Q: The target is the antitoxin SocA-like Panacea domain-containing protein from Enterococcus.

Target sequence: MHKPKDVAKWFVANTDVASGSQITPLKIQKLLYYAQAWYLAIYNEPLMDTEFEAWAHGPVVPEVYHGLSDFKYNPVSISAEYFSDAEEVSCEQEVDLLQQIMDIYGIYDGKYLEKLTHQEDPWIQTRGDLPPEARCNEVISREVMKDFYRNMQGE

Starting minibinder: MFDVDDLKEVAREYLAEGYDAEETARLALQYVKDNDLEPDQWGMIDPEDQVEFMTRVTERLLQ

The predicted pose of the binder on its target:
């Protein structure tokens, strides 16, 4: 089980900037979310030792948000100080899933991915009756994440 | 940290001056810039998305 910064660094390192691809803090948050959700759905265990909160802008790991806050909405550099103590993700099963997440979701920008999470039960159920713009720190249930994406795969 | 509730308080002042929801949203976000205030949870979305977000916040105040 990894720290969320380990996986975040993996996504930044594996974004092909030479092709014009960019990865912003918002996009990192959504890729982290889908990585955790699908790892739970496929392997029945978490990839990361963290929780996701149902912010107005979709699922977020607060530690990663604060660690990358200096970038704001700009592309994140692999040389960011926040990543200096990140550990490598080298397990074949984990890397295989992260590559699949990048292939499926990495073609979209963070705004598109945010809107996608707003239409999925884990975020919706955690928000309850809150207005879409309301501040919220409620934790998205791992069981709800696992069940939703597992059912999506079978339907 | 300057959260959405802090934005609402600034927005109420501009609404009281007669600005509409989008004008108020832009003025409130400019207030944050002019005072070097640190956005709480909304700092990672781009400026036009911040305007859209704050316009929705402001529209809800009018309801």
């Amino acid at each position: 089980m990894h720290k969320p910064k380990d996986v975040a660094k993996w996504f930044v390192a594996n974004t092909d900037v030479a092709s014009g691809s960019q990865i912003t803090p918002l996009k990192i948050q959504k890729l982290l979310y889908y990585a955790q959700a699908w790892y739970l759905a496929i392997y029945n265990e978490p990839l990361m030792d963290t929780e996701f909160e149902a912010w107005a802008h979709g699922p977020v790991v607060p530690e990663v948000y604060h660690g990358l806050s200096d970038f704001k909405y700009n592309p994140v550099s692999i040389s960011a100080e926040y990543f200096s103590d990140a550990e490598e993700v080298s397990c074949e099963q984990e890397v295989d899933l992260l590559q699949q997440i990048m292939d499926i979701y990495g073609i979209y920008d963070g705004k598109y991915l945010e809107k996608l999470t707003h239409q999925e039960d884990p975020w919706i159920q955690t928000r309850g009756d809150l207005p879409p713009e309301a501040r919220c720190n409620e934790v998205i249930s791992r069981e709800v994440m696992k069940d939703f994406y597992r059912n999506m795969q079978g339907e | 940290m300057f959260d959405v509730d802090d934005l609402k308080e600034v927005a109420r002042e501009y609404l009281a001056e007669g600005y509409d929801a989008e004008e108020t949203a832009r003025l409130a976000l400019q207030y944050v810039k002019d005072n070097d205030l640190e956005p709480d949870q909304w700092g990672m979305i781009d400026p036009e998305d911040q305007v859209e977000f704050m316009t929705r916040v402001t529209e809800r105040l009018l309801q």

A: All structures and binding outcomes here are computed predictions, not measurements.

Q: What happens with Met44→Gln and Pro47→Gly in the binder?

A: The mutant ranks far below the starting design. Met44, in a loop, nestles against the target's Pro25, Leu26, Gln29 and Tyr65. Glutamine gives up Leu26 and Gln29, though it reaches Lys72 and hydrogen-bonds to the Tyr65 backbone. In helix 3, glycine loses proline's contact with target Tyr73. Reduced nonpolar packing is a plausible cause, but neither mutation is isolated.

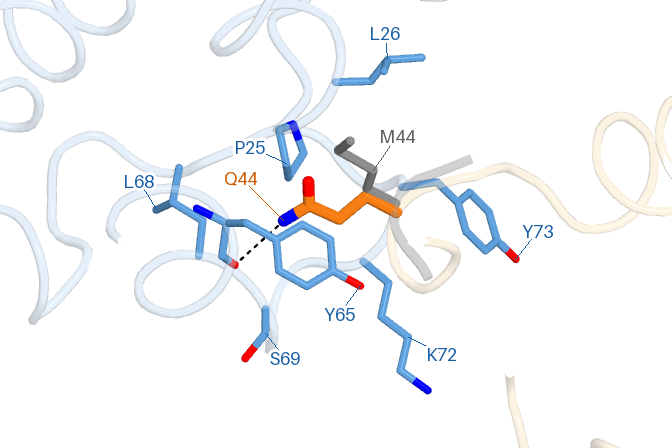
Met44→Gln near target Pro25, Leu26, Tyr65 and Lys72, with the old side chain gray, the new one orange and target residues blue. Throughout, dashed lines are the polar contacts of just the one model drawn; a bond that most other predictions lack is treated as absent in the text.

Q: What about Gln41→Met, in the same loop?

A: Predicted affinity decreases. Gln41 lies against target Trp55 and Arg135 and hydrogen-bonds to Asn137. Methionine touches the target's Trp55 and Ala56 but has no amide to make that bond, which probably contributes to the decline.

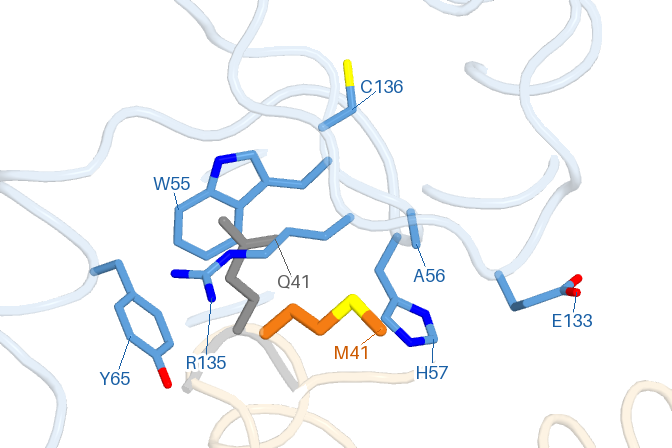
Gln41→Met beside target Trp55, Ala56 and Arg135.

Q: And Asp49→Lys, in helix 3?

A: It is computed to be strongly unfavorable. Aspartate forms a salt bridge with target Lys111, whereas lysine only grazes target Glu114. The reversal likely replaces an attraction with repulsion between positive charges.

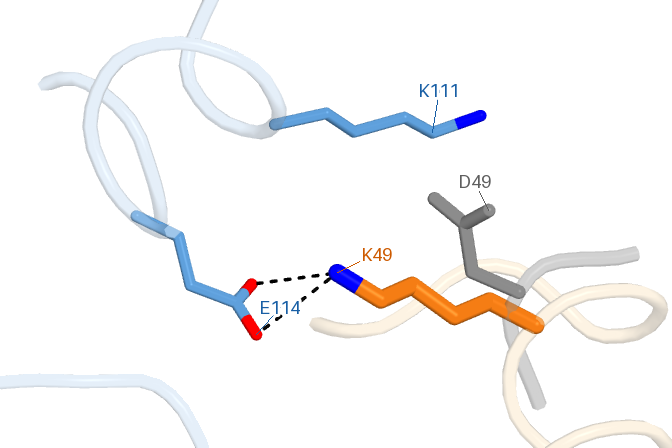
Asp49→Lys with target Lys111 and Glu114.

Q: How do Leu37→Pro and Pro47→Asp fare together?

A: The pair is far inferior by the score. Loop position 37 has no stable target contact either way, while Asp47 loses proline's contact with target Tyr73. A charged group may suit that aromatic ring poorly, or Pro37 may distort the loop.

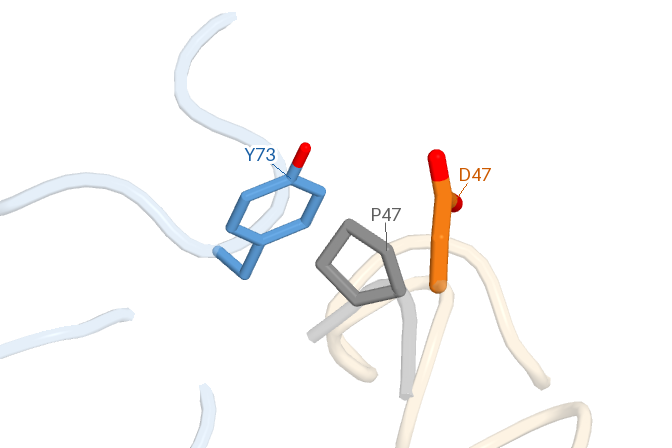
Pro47→Asp and target Tyr73.

Q: What comes of Ile45→Leu, Phe53→Arg and Arg56→Asp?

A: This mutant ranks lower. Leucine preserves the loop's contact with target His57. In helix 3, Arg53 trades phenylalanine's packing against target His57 and Glu133 for a salt bridge to Glu114, and Asp56 loses a faint contact with Glu133. The new bridge apparently fails to offset the combined changes.

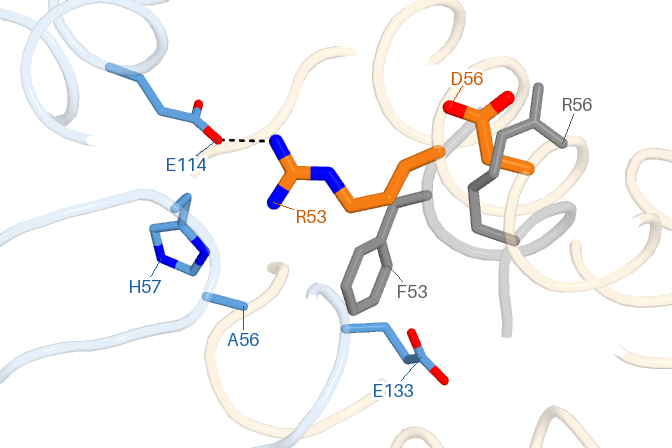
Phe53→Arg and Arg56→Asp with target His57, Glu114 and Glu133.

Q: What does Arg60→Tyr do?

A: Predicted affinity decreases sharply. From helix 3, Arg60 rests against target Pro131 and Glu133 and forms a salt bridge with the latter. Neutral tyrosine makes no lasting contact, suggesting that arginine's charge and reach matter here.

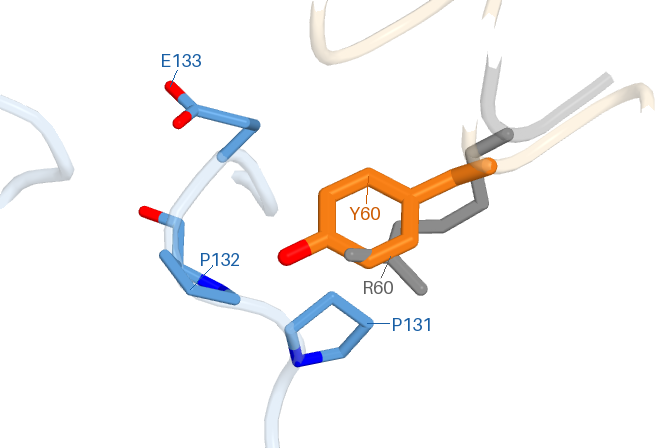
Arg60→Tyr with target Pro131, Pro132 and Glu133.

Q: How about Gln41→Ser, Asp46→Glu and Pro47→Leu?

A: They rank much lower. The short serine still touches target Trp55 but loses Arg135 and the hydrogen bond to Asn137. Glu46 stays against target Tyr73, which Leu47 only brushes. Binder Gly43 also loses its backbone hydrogen bond to target Tyr65, so several losses could contribute.

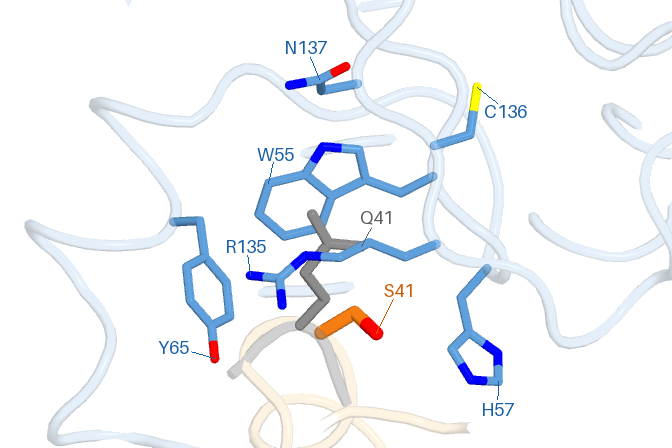
Gln41→Ser with target Trp55, Arg135 and Asn137.

Q: And Asp3→Glu with Gln41→Arg and Met44→Gln?

A: The combination is computed to be highly unfavorable. Originally, these loop residues meet the target at Arg135, at Trp55 and Asn137, and around Leu26. The mutant cannot be placed reliably on the target, so its contacts offer no explanation.

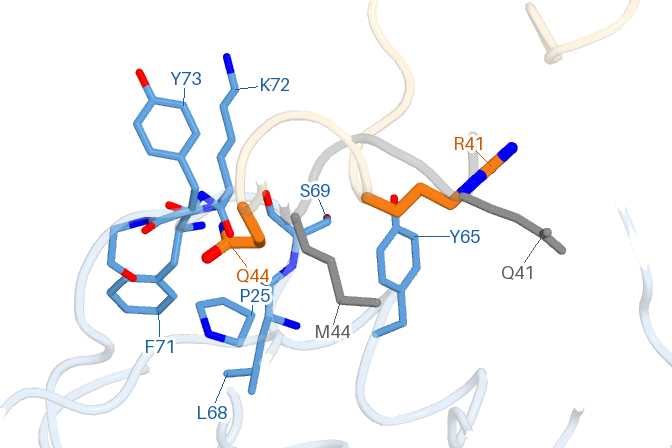
Met44→Gln and Gln41→Arg, overlaid on the earlier design's pose, with target Pro25, Tyr65 and Tyr73.

Q: What is the result of Val57→Ala and Leu62→Gln, both in helix 3?

A: Predicted affinity increases, and this mutant replaces the start as the running best. Alanine keeps valine's contact with target Glu133, while position 62 has no steady partner before or after. Binder Val4 and Lys8 now meet Glu133, Lys8 through a salt bridge, although binder Arg60 loses some packing. The smaller alanine might let helix 1 approach, but the same gains appear in some lower-ranking mutants, so they do not fully explain the result.

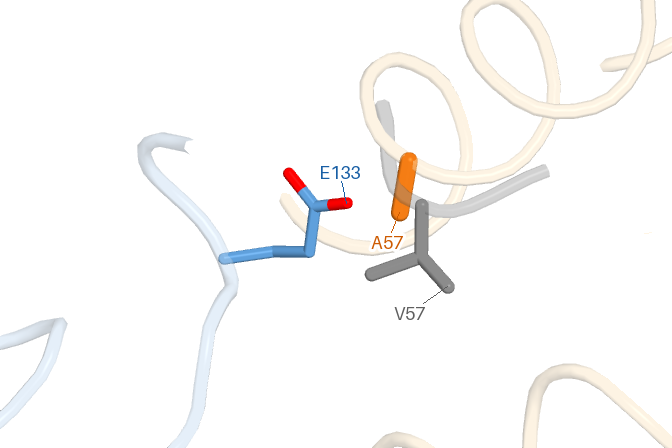
Val57→Ala beside target Glu133.

Q: On that background, what does Val4→Arg do?

A: It ranks far lower. Valine in helix 1 sits against target Glu133, but arginine merely skims Ala134, and binder Lys8 loses its salt bridge to Glu133. Contacts gained elsewhere do not compensate. A positive charge near glutamate sounds attractive, yet this long side chain seems to disturb the fit.

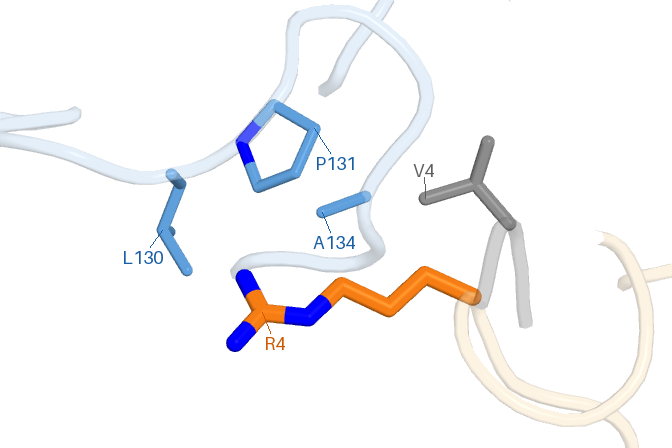
Val4→Arg, with the old binder overlaid on the new pose, near target Leu130, Pro131 and Ala134.

Q: What about Glu38→Ala with Asp49→Lys?

A: By the score, it is greatly inferior. In the running best, loop residue Glu38 hardly reaches target Ser69, while Asp49 lies against target Lys111. No dependable pose emerges for the mutant. Asp49→Lys is the likelier culprit, given its earlier effect alone.

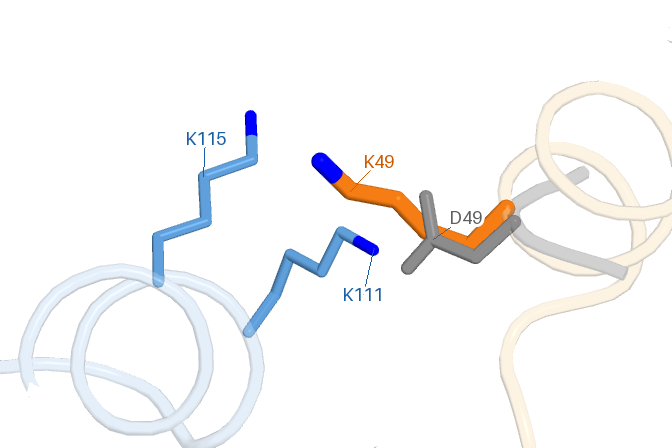
Asp49→Lys, overlaid on the earlier design's pose, with target Lys111 and Lys115.

Q: How does Phe53→Thr fare?

A: It ranks higher and is carried forward. Phenylalanine leans on target His57 and Glu133, whereas threonine hydrogen-bonds to His57. Binder Trp42 also gains contact with that histidine, and binder Met1 with target Arg135. A small hydroxyl-bearing side chain plausibly suits this polar spot better than a bulky ring.

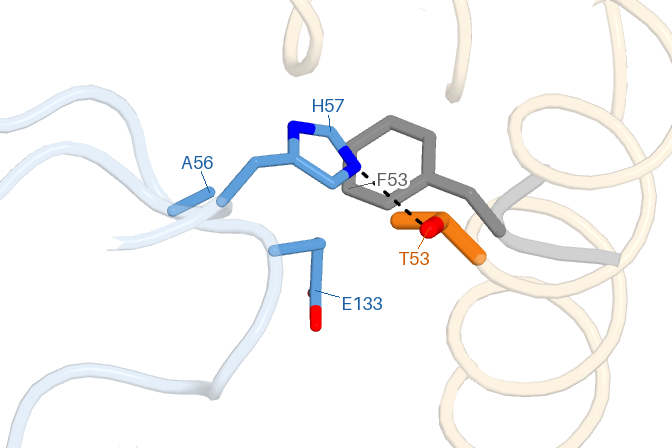
Phe53→Thr with target Ala56, His57 and Glu133.

Q: And Gly43→Glu together with Ile45→Leu?

A: Predicted affinity decreases steeply. Gly43's backbone hydrogen bond to target Tyr65 gives way to glancing contacts with Tyr65, Ser69, Lys72 and Tyr73. Leu45 keeps target His57 but loses Leu26, and binder Thr53 loses its hydrogen bond. The loop may depend on glycine's backbone freedom, isoleucine's shape, or both.

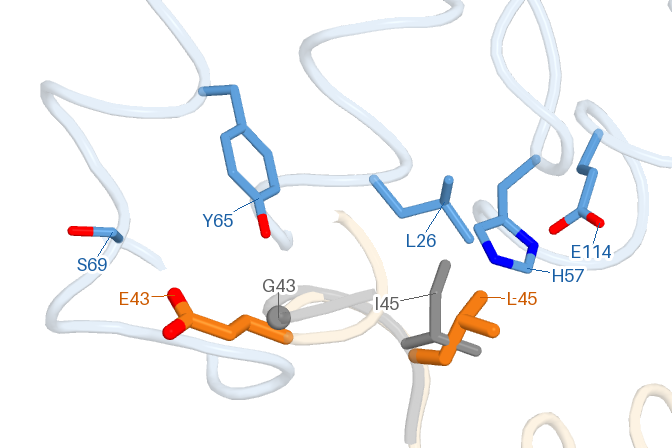
Ile45→Leu and Gly43→Glu with target Leu26, His57, Tyr65 and Ser69.

Q: What happens with Pro39→Val, Arg56→Pro and Thr58→Val?

A: The mutant is superior by the score and becomes the running best. Neither loop position 39 nor positions 56 and 58 in helix 3 contact the target steadily, before or after. Elsewhere, binder Asp49 regains its salt bridge to target Lys111, and binder Thr53 settles against target His57. The benefit is presumably indirect and cannot be assigned to one mutation.

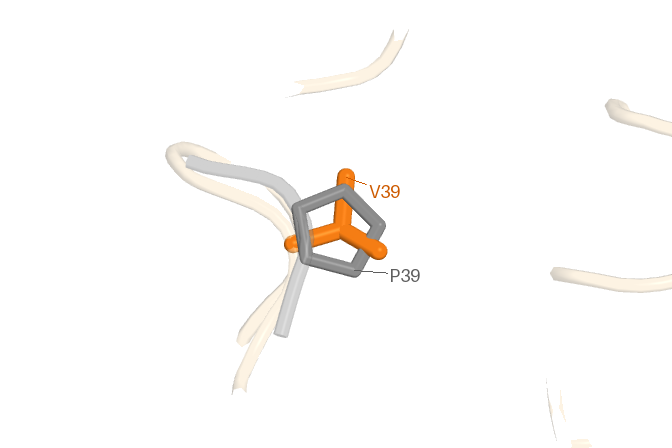
Pro39→Val, with no target residue near enough to be drawn.

Q: What does Met44→Phe do?

A: It ranks about the same, so methionine stays. Phenylalanine retains the target's Pro25, Leu26, Gln29 and Tyr65 and adds its Val60. This largely nonpolar patch appears to accept either hydrophobic side chain, with no evident reward for the added contact.

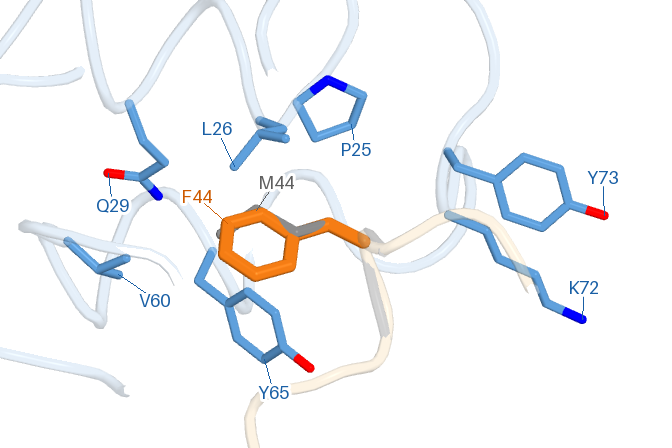
Met44→Phe among target Pro25, Leu26, Gln29, Val60 and Tyr65.

Q: How about Gln41→Leu, Ile45→Gln and Arg60→Val?

A: They are computed to be very unfavorable. The mutations remove the amide that bonds to target Asn137, the hydrophobic group against target Leu26 and His57, and the charge paired with target Glu133. Any could matter, but the mutant's placement is too uncertain to describe new contacts.

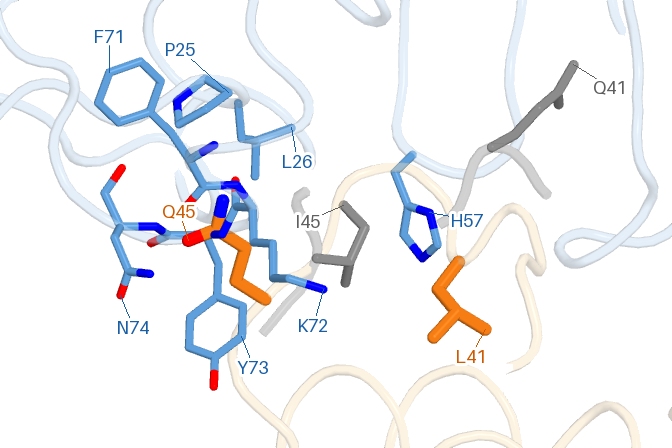
Gln41→Leu and Ile45→Gln, overlaid on the earlier design's pose, with target Leu26, His57 and Tyr73.

Q: And Trp42→Asn?

A: That mutant ranks lower. The loop tryptophan rests against target His57, while asparagine instead makes a backbone hydrogen bond to target Tyr65. Binder Thr53 also loses its bond to His57, so the large ring may help organize that region.

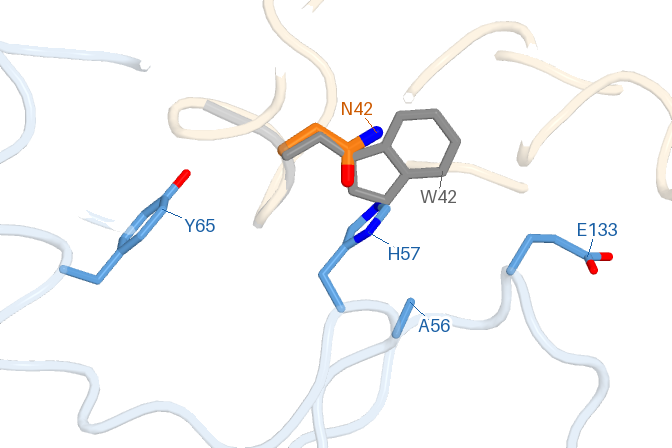
Trp42→Asn with target His57 and Tyr65.

Q: Which design is best overall?

A: The one carrying Pro39→Val, Phe53→Thr, Arg56→Pro, Val57→Ala, Thr58→Val and Leu62→Gln. It ranks far higher than the start, and its interface is predicted with confidence.

Final sequence: MFDVDDLKEVAREYLAEGYDAEETARLALQYVKDNDLEVDQWGMIDPEDQVETMTPAVERLQQ

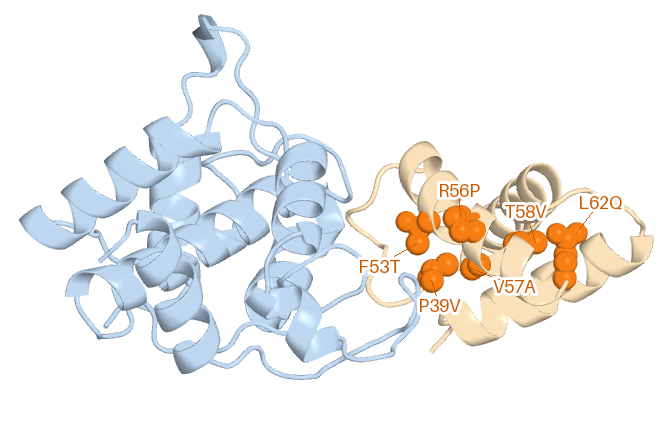
The whole final complex, with the target pale blue, the binder pale orange and side chains that differ from the start as orange spheres.

Q: What does this target want from a binder?

A: The predictions favor a loop that combines hydrophobic packing with well-placed hydrogen bonds. That means methionine or phenylalanine at binder position 44 against target Pro25, Leu26 and Tyr65, and Gln41 bonding to target Asn137. Around target His57, they favor binder Trp42 and a small polar Thr53. Binder Gly43, Ile45 and Pro47, meeting target Tyr65, Leu26 and Tyr73 respectively, also look worth keeping, though that evidence comes only from combined mutations.

They also favor complementary charges: binder Asp49 and Glu52 facing target Lys111, binder Asp40 facing target Arg135, and binder Lys8 and Arg60 facing target Glu133, with the binder's compact Val4 and Ala57 alongside. Of those charges, only Asp49 and Arg60 have support from single mutations.

In the binder, the predictions argue against a positive charge at 49, arginine at 4, and giving up the amide at 41, the ring at 42 or the arginine at 60.